A nanobody against a DUF306 domain-containing protein from Paracoccus

The surface that the binder covers on this Paracoccus DUF306 domain-containing protein is a patch of β-strands with loops alongside. Its middle is made largely of small residues such as glycine, alanine and threonine, and several arginines stand around it. The binder is a nanobody (VHH) of 113 residues. Every structure and outcome described here is computed, with designs judged by their predicted interfaces and nothing measured.

Target sequence: MRKLILALTLGLAACGAESDETAQIAGEYTLIAVEGVEVSGQPTLRIAEDGAVSGQGPCNLFTGQNRAALPALDLGALATTRRACLQEGGEHAFFQALGAVREARREGDELVMTGPDVTIRWRAATQ

Starting binder sequence: DVQLVESGGGLVQPGGSLRLSCAASESIVSRYFMAWYRQGPGEQRELVAVILSDGGTLYADSVKGRFTISRDNAKNMVYLLMSNLRPEDTAVYYCNRDPNGPWGQGTQVTVSS

The two are predicted to dock like this:
Amino acid sequence: MRKLILALTLGLAACGAESDETAQIAGEYTLIAVEGVEVSGQPTLRIAEDGAVSGQGPCNLFTGQNRAALPALDLGALATTRRACLQEGGEHAFFQALGAVREARREGDELVMTGPDVTIRWRAATQ
Amino acid sequence: DVQLVESGGGLVQPGGSLRLSCAASESIVSRYFMAWYRQGPGEQRELVAVILSDGGTLYADSVKGRFTISRDNAKNMVYLLMSNLRPEDTAVYYCNRDPNGPWGQGTQVTVSS
């Protein structure tokens, strides 16, 4: 018996498992927390089904491309605007955390991103 | 291999306008966000404008209200309409979807009297 990792228990539904999980993760989010890091403002994140990400950091806008398949994450380096910031607001740590996450999972109205020493929590935006 | 070709740059006076074009190979324009970046002399490349796959747009504060990003999915083209150009807009402009590259040659915009 296969585990329900692929959900092969029920025919063709297993073939769509990746797209179902991708649809659960794709969307718009606002930051709840980067664990252990003070982050100012209200950072936002958009995840497209093709793995593109964009949003507002504490100060600068950012974009990136997920180089793994959702729910796995590998964002690499992010591109940012170069706005001068009156205070950094945890932005360096915020971008560093985004580069370090390796998996996303949806937990109700939250999205949780985790890596070896990093956890980021987001709230899903209302449609 | 180059898969992104920027064009439309040139020398323009302050207050002038230019329209940049980005020809992409394949259908990446319709499937992904596309963005314009710029790099001034001795500076790091910076994000300028983004158009999302659903048509939403984002702009750096320095260009908001003056620049407009758009796309033509049928032609695999992305555009940047630049109005009220200022000397500080002088840079090589690049289009891309992936900030890790690869990058095209870019197109030079020079705003000078």
């Amino acid at each position: 018996m296969r585990k329900l990792i692929l959900a092969l228990t029920l025919g063709l539904a297993a073939c769509g498992a990746e797209s179902d999980e991708t649809a659960q993760i794709a969307g718009e989010y606002t930051l709840i927390a980067v664990e252990g890091v003070e982050v100012s403002g209200q950072p936002t994140l958009r995840i497209a089904e093709d793995g593109a990400v964009s949003g507002q950091g504490p100060c600068n806008l950012f974009t990136g491309q997920n180089r793994a398949a959702l729910p796995a994450l590998d964002l690499g380096a992010l591109a940012t605007t170069r706005r001068a910031c009156l205070q950094e607001g945890g932005e360096h740590a915020f971008f560093q955390a985004l580069g370090a996450v390796r998996e996303a999972r949806r937990e109700g109205d939250e999205l949780v991103m985790t890596g070896p020493d990093v956890t980021i929590r987001w709230r899903a935006a209302t449609q | 291999d180059v898969q992104l070709v920027e064009s439309g740059g040139g020398l323009v006076q302050p207050g002038g306008s230019l329209r940049l074009s980005c020809a992409a190979s394949e259908s990446i324009v319709s499937r992904y966000f596309m963005a314009w970046y710029r790099q001034g002399p001795g500076e790091q490349r910076e994000l300028v404008a983004v158009i999302l796959s659903d048509g939403g747009t984002l702009y750096a504060d320095s260009v908001k209200g003056r620049f407009t990003i758009s796309r033509d999915n049928a032609k695999n083209m992305v555009y940047l309409l630049m109005s009220n150009l200022r000397p500080e807009d002088t840079a090589v402009y690049y289009c891309n979807r992936d900030p890790n590259g690869p990058w095209g040659q870019g197109t030079q915009v020079t705003v000078s009297s």

Numbering runs sequentially along each chain and follows no antibody scheme. In the starting model, the binder's CDR1 lies by the target's Asp50 and Ala52, CDR2 reaches the target's Thr63 and Arg46, and CDR3 runs across the target's Gly64, Gln65, Arg67, Ala77 and Ala79. The binder's framework meets the target's Leu61 to Thr63 and the loop from Ala79 to Arg83. Each variant is built on the running best, which at first is the starting design.

1. Tyrosine in place of the binder's Asn100, in CDR3, is scored, and the verdict is a predicted loss. Asn100 packs against the target's Arg67 and Ala77 and hydrogen-bonds to the backbone of Ala77. With tyrosine, the model finds no reliable placement for the binder. A large ring probably cannot reproduce the bond that a short amide makes close to the target's main chain. Asn100 stays.

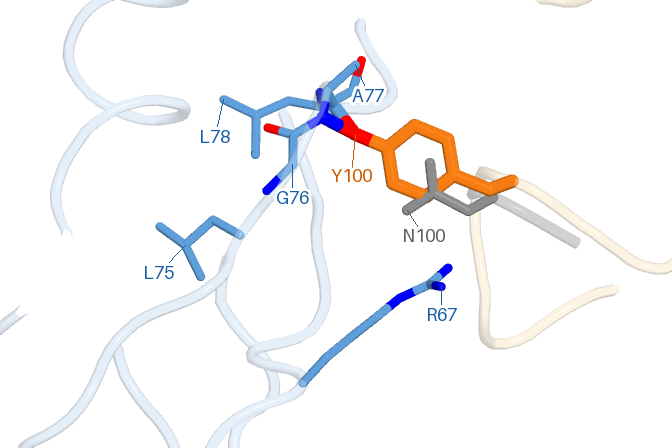
Tyrosine in place of the binder's Asn100, with the old side chain in gray, the new one in orange, and the target's Arg67 and Leu75 to Leu78 in blue. Here and below, any dashes link polar atoms that lie close in one sampled model; a bond that most other predictions lack is treated as absent in the text.

2. The variant with asparagine in place of the binder's Gly101, also in CDR3, seems in the prediction to bind about as strongly as the running best. Gly101 only grazes the target's Arg67, so there may be little contact to lose. The variant's pose is uncertain, however, and we cannot say what the asparagine does. It is not carried forward.

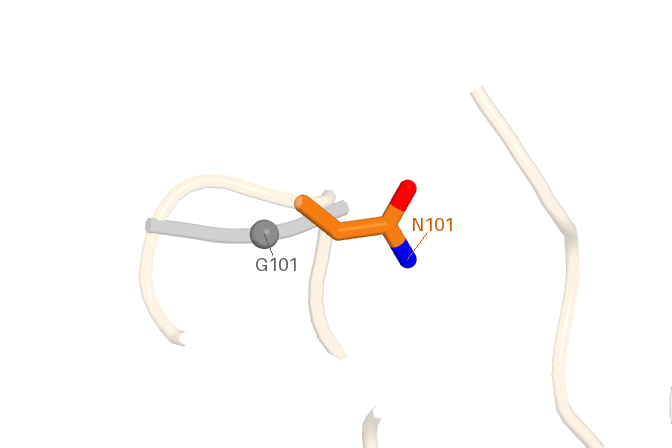
Asparagine in place of the binder's Gly101, with no target residue near enough to be drawn.

3. Tryptophan in place of the binder's Asp98, in CDR3, is flagged for a possible loss of predicted affinity. Asp98 forms a salt bridge with the target's Arg67. Tryptophan removes the negative charge and adds much bulk, and the complex no longer takes a well-defined arrangement. Either change could be responsible, and Asp98 is kept.

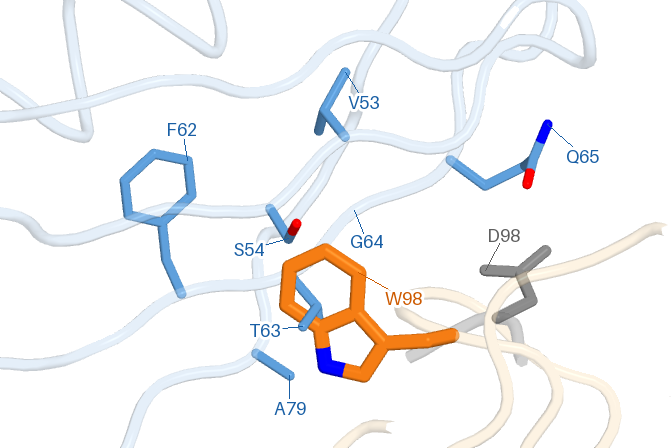
Tryptophan in place of the binder's Asp98, laid onto the earlier design's pose, with target residues including Thr63, Gly64, Gln65 and Ala79.

4. Glutamine in place of the binder's Asp54, in CDR2, makes predicted binding weaker. The aspartate forms a salt bridge with the target's Arg46, whereas the glutamine variant cannot be positioned with confidence. A neutral amide can accept a hydrogen bond from arginine but cannot balance its charge, which suggests that the charge matters here. The running best is unchanged.

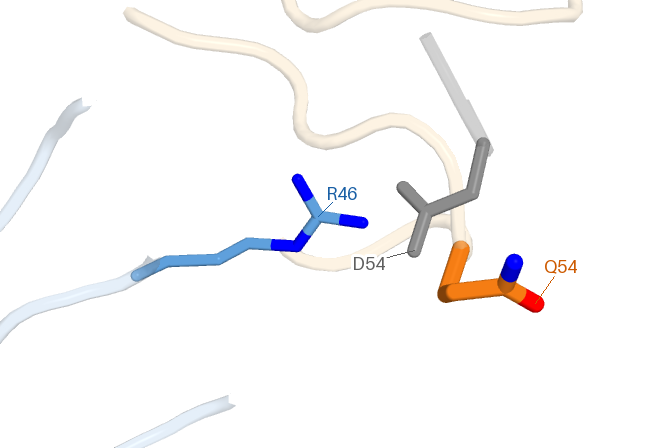
Glutamine in place of the binder's Asp54, with the target's Arg46.

5. For the binder carrying histidine in place of Pro99, in CDR3, the modelled association is disfavored relative to the running best. Pro99 rests on the target's Gly64 and Ala79, small residues that let its compact ring come close. The histidine variant yields no dependable pose. Histidine is larger and more polar, and it lacks proline's restraint on the backbone, so both fit and loop shape may suffer. Pro99 remains.

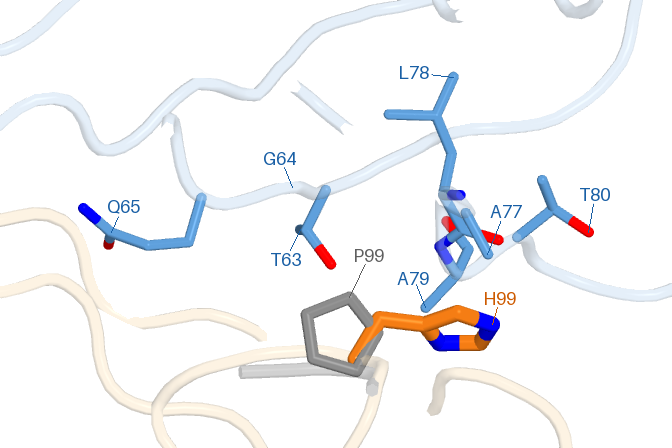
Histidine in place of the binder's Pro99, laid onto the earlier design's pose, with the target's Thr63 to Gln65 and Ala77 to Thr80.

6. Isoleucine in place of the binder's Val29 and methionine in place of its Phe33, both in CDR1, leave the predicted hold on the target much tighter. Position 29 has no steady target contact before or after. Phe33 packs on the target's Ala52, Thr63 and Gly64, while Met33 keeps only Ala52 and Thr63. Elsewhere, the binder's Gln44 now packs on the target's Arg82. A flexible methionine may settle on the strands more easily than a rigid ring, and isoleucine may support the loop from within. The contacts do not explain so large a gain, however, and neither mutation can be credited alone. Both enter the new running best.

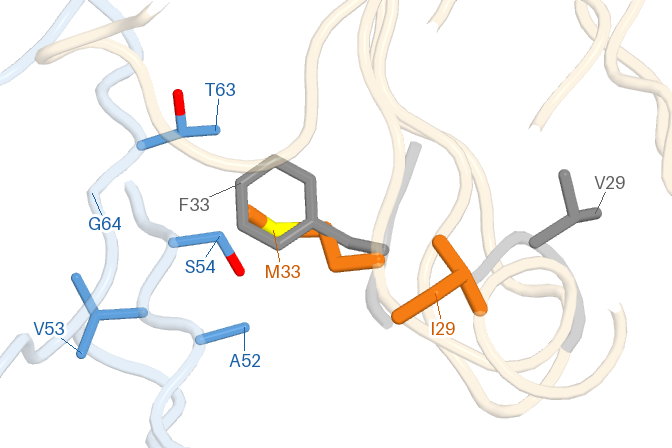
Methionine in place of the binder's Phe33 and isoleucine in place of its Val29, with the target's Ala52 to Ser54, Thr63 and Gly64.

7. Aspartate in place of the binder's Asn100 is scored, and the verdict is a large predicted loss. In the running best, Asn100 hydrogen-bonds to the backbone of the target's Leu75 and Ala77 and packs on Gly76 and Ala77. Aspartate has almost the same shape, yet the binder's placement becomes unreliable. Its carboxylate cannot donate a hydrogen bond and would be repelled by backbone carbonyls. Taken with the tyrosine result, this suggests that the site prefers a small, neutral amide, and Asn100 is retained.

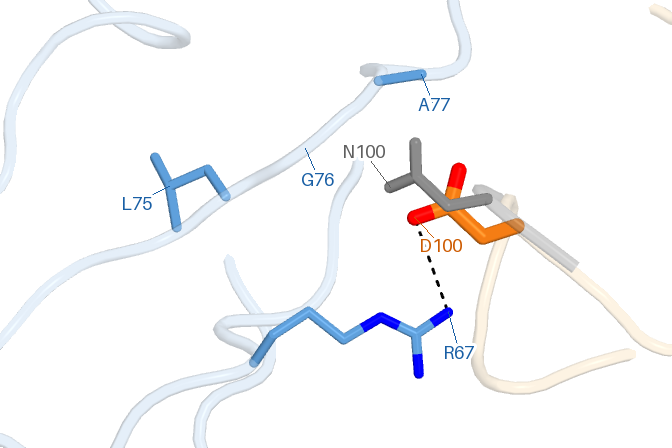
Aspartate in place of the binder's Asn100, with the target's Arg67, Leu75, Gly76 and Ala77.

8. The variant with asparagine in place of the binder's Arg97, in CDR3, seems in the prediction to bind far less strongly than the running best. Arg97 at this stage only brushes the target's Gln65, and the variant has no trustworthy pose. So light a contact does not account for the size of the drop. The mutation is set aside.

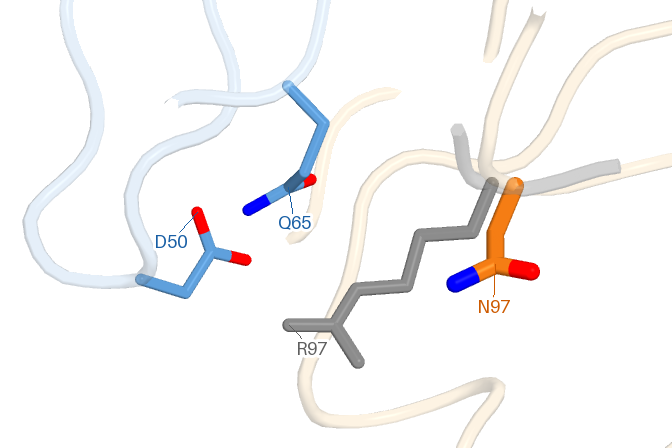
Asparagine in place of the binder's Arg97, with the target's Asp50 and Gln65.

9. Asparagine in place of the binder's Tyr32, in CDR1, together with glutamate in place of its Gly101, is flagged for a large loss of predicted affinity. Tyr32 packs on the target's Asp50, which Asn32 scarcely reaches. Gly101 in the running best makes a backbone hydrogen bond to the target's Arg67, while Glu101 has no lasting target contact. Notice that an acid placed near an arginine does not automatically form a salt bridge. Contact fades at both sites, so the loss cannot be assigned to either, and neither mutation is kept.

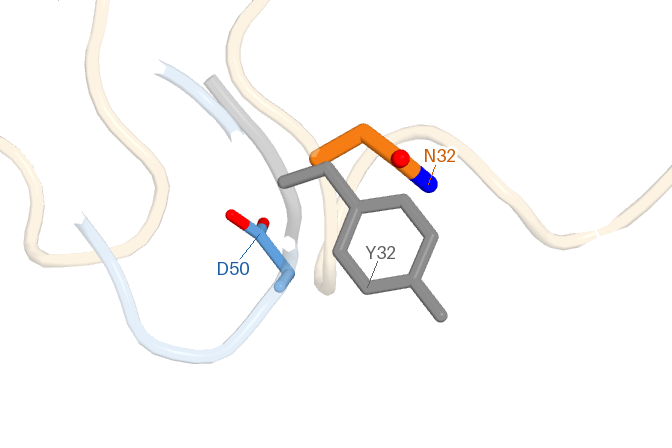
Asparagine in place of the binder's Tyr32, with the target's Asp50.

10. Glutamate in place of the binder's Asp98 makes predicted binding much weaker. Asp98 now packs on the target's Gln65 as well as pairing with Arg67. Glutamate keeps the charge and adds just one methylene group, yet the model cannot settle on a pose. Since tryptophan also fares poorly, the likely lesson is that this position needs a short side chain that holds its charge at the right distance. Asp98 stays.

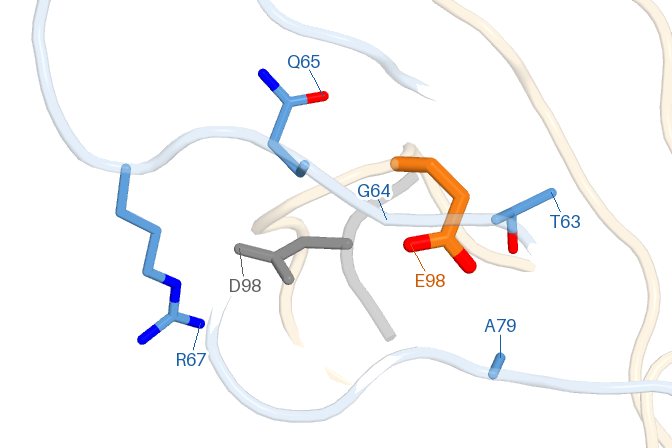
Glutamate in place of the binder's Asp98, laid onto the earlier design's pose, with the target's Thr63 to Gln65, Arg67 and Ala79.

11. For the binder carrying glutamate in place of Leu52, in CDR2, the modelled association is favored over the running best. Leucine packs on the target's Arg46. Glutamate preserves that packing and adds a hydrogen bond to the target's Ser54. Elsewhere, the binder's Tyr37 regains a hydrogen bond to the target's Thr63, while the binder's Gln44 and Asn100 stop packing on the target's Arg82 and Ala77, respectively. A polar tip plausibly suits a spot between an arginine and a serine better than a hydrocarbon does, although no salt bridge from Glu52 appears. This variant becomes the running best.

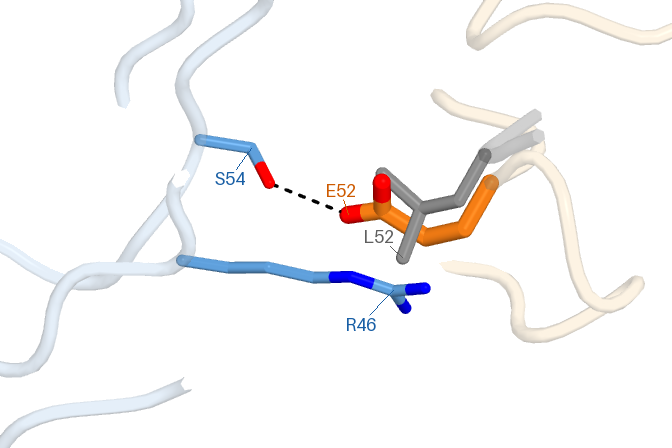
Glutamate in place of the binder's Leu52, with the target's Arg46 and Ser54.

12. Serine in place of the binder's Tyr32 leaves the predicted hold on the target tighter. The tyrosine packs against the target's Asp50, whereas serine hydrogen-bonds to it. A well-placed hydroxyl is probably a better partner for an acidic residue than a ring lying against it. The earlier asparagine scarcely touched Asp50, though it came with a second mutation, so we cannot extend the result to any small polar residue. Ser32 is carried forward.

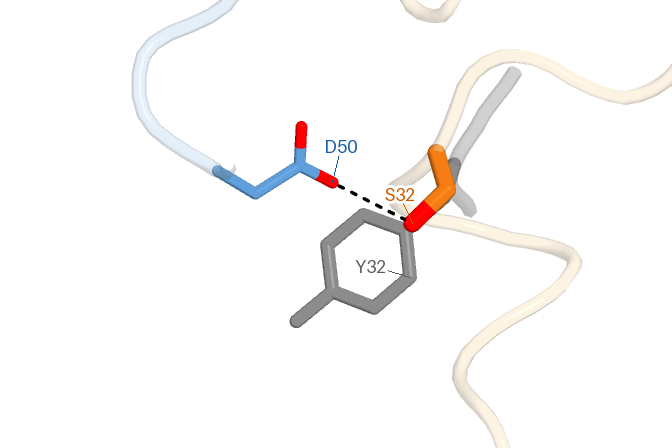
Serine in place of the binder's Tyr32, with the target's Asp50.

13. Proline in place of the binder's Val50, in CDR2, is scored, and the verdict is a large predicted loss. Both residues pack on the target's Thr63, so the contacts offer no explanation. This position normally lies in a nanobody β-strand, which valine suits and which proline, lacking a backbone NH, tends to distort. The cost may therefore arise within the binder. Val50 is kept.

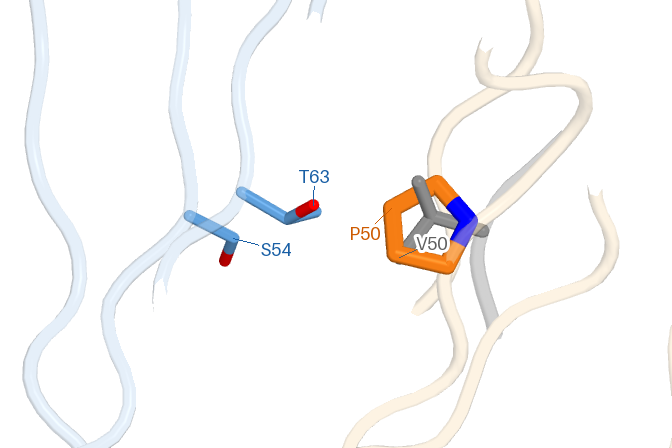
Proline in place of the binder's Val50, with the target's Ser54 and Thr63.

14. The variant with serine in place of the binder's Arg97 seems in the prediction to bind about as strongly as the running best. Arg97 by now hydrogen-bonds to the target's Gln65, while serine only skims Gly64 and Gln65. The binder's Val50 also loses its packing on the target's Thr63. The arginine's charge and hydrogen bond thus appear dispensable in this design. The contacts do not explain why asparagine, tried in an earlier running best, is so costly. With no clear gain from serine, Arg97 remains.

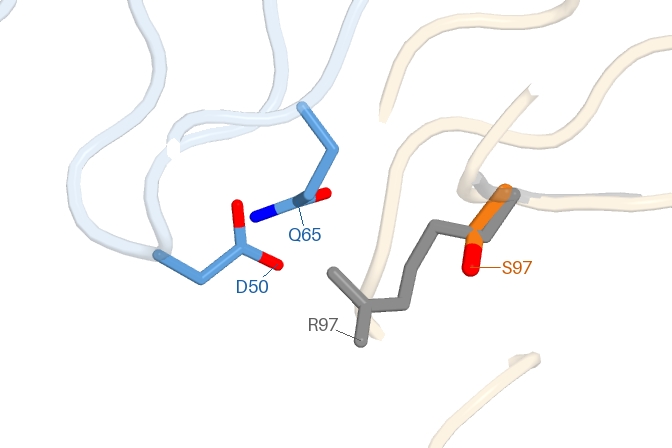
Serine in place of the binder's Arg97, with the target's Asp50 and Gln65.

15. Tyrosine in place of the binder's Met33, together with histidine in place of its Val50, is flagged for a large loss of predicted affinity. Tyr33 keeps the packing on the target's Ala52 and Thr63 and adds a hydrogen bond to the backbone of Gly64. His50 packs on the target's Thr63 as valine does, but the binder's Leu47 loses contact with the target's Phe62. The two rings may crowd the space over Thr63 and lift the neighboring framework, though their effects cannot be separated. A new hydrogen bond evidently does not guarantee a better design, and both mutations are dropped.

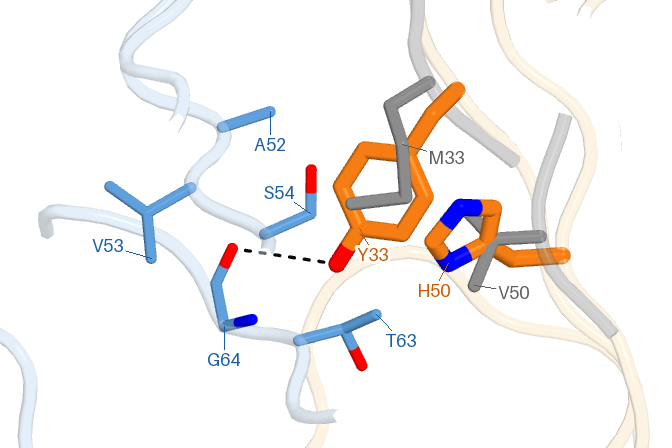
Tyrosine in place of the binder's Met33 and histidine in place of its Val50, with the target's Ala52 to Ser54, Thr63 and Gly64.

16. Glycine in place of the binder's Pro99 makes predicted binding much weaker. The ring that packs on the target's Gly64 and Ala79 is gone, and the binder's position becomes uncertain. Both the larger histidine and the smaller glycine do worse than proline, which suggests that its close fit, its stiffening of CDR3, or both are needed. Pro99 stays.

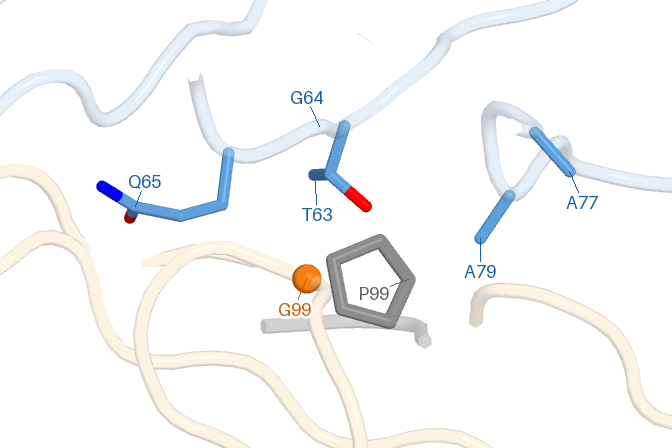
Glycine in place of the binder's Pro99, laid onto the earlier design's pose, with the target's Thr63 to Gln65, Ala77 and Ala79.

The best design overall is variant 12, which carries isoleucine in place of Val29, serine in place of Tyr32, methionine in place of Phe33 and glutamate in place of Leu52. It is predicted to bind far better than the starting design, and its interface is modelled with confidence.

Final binder sequence: DVQLVESGGGLVQPGGSLRLSCAASESIISRSMMAWYRQGPGEQRELVAVIESDGGTLYADSVKGRFTISRDNAKNMVYLLMSNLRPEDTAVYYCNRDPNGPWGQGTQVTVSS

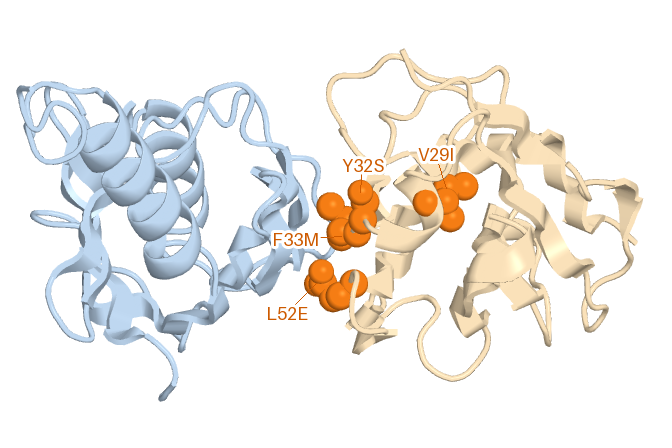
The whole final complex, with the target in pale blue, the binder in pale orange, and the side chains that differ from the start as orange spheres.

What does this target want from a binder? Over the central strands, the predictions favor modest nonpolar side chains: the binder's Met33 (gained together with Ile29) and Val50 on the target's Thr63, and its Pro99 on the target's Gly64 and Ala79. Around them, they favor precisely placed polar groups. The binder's Ser32 bonds to the target's Asp50, its Glu52 to the target's Ser54, and its neutral Asn100 to the backbone of the target's Ala77. Aspartates at binder positions 54 and 98 pair with the target's Arg46 and Arg67, and the first is preferred to glutamine even though it lies near the target's like-charged Glu28 in the final model. Binder position 97 accepts arginine or serine, and Gly101 offers a backbone bond to the target's Arg67.

The framework supplies the rest of the modelled interface, though no variant tests these residues. The binder's Leu47 packs on the target's Leu61 to Thr63, Thr80 and Thr81 and makes a backbone bond with Thr80. Its Tyr37 bonds to the target's Thr63, and its Glu43 and Asp61 form salt bridges with the target's Arg82 and Arg83.

On the binder, the predictions disfavor large rings at positions 98 to 100, a longer acid at 98, glycine at 99, an acid at 100 and asparagine at 97. They also disfavor proline at 50, rings at 33 and 50 together, and asparagine at 32 combined with glutamate at 101.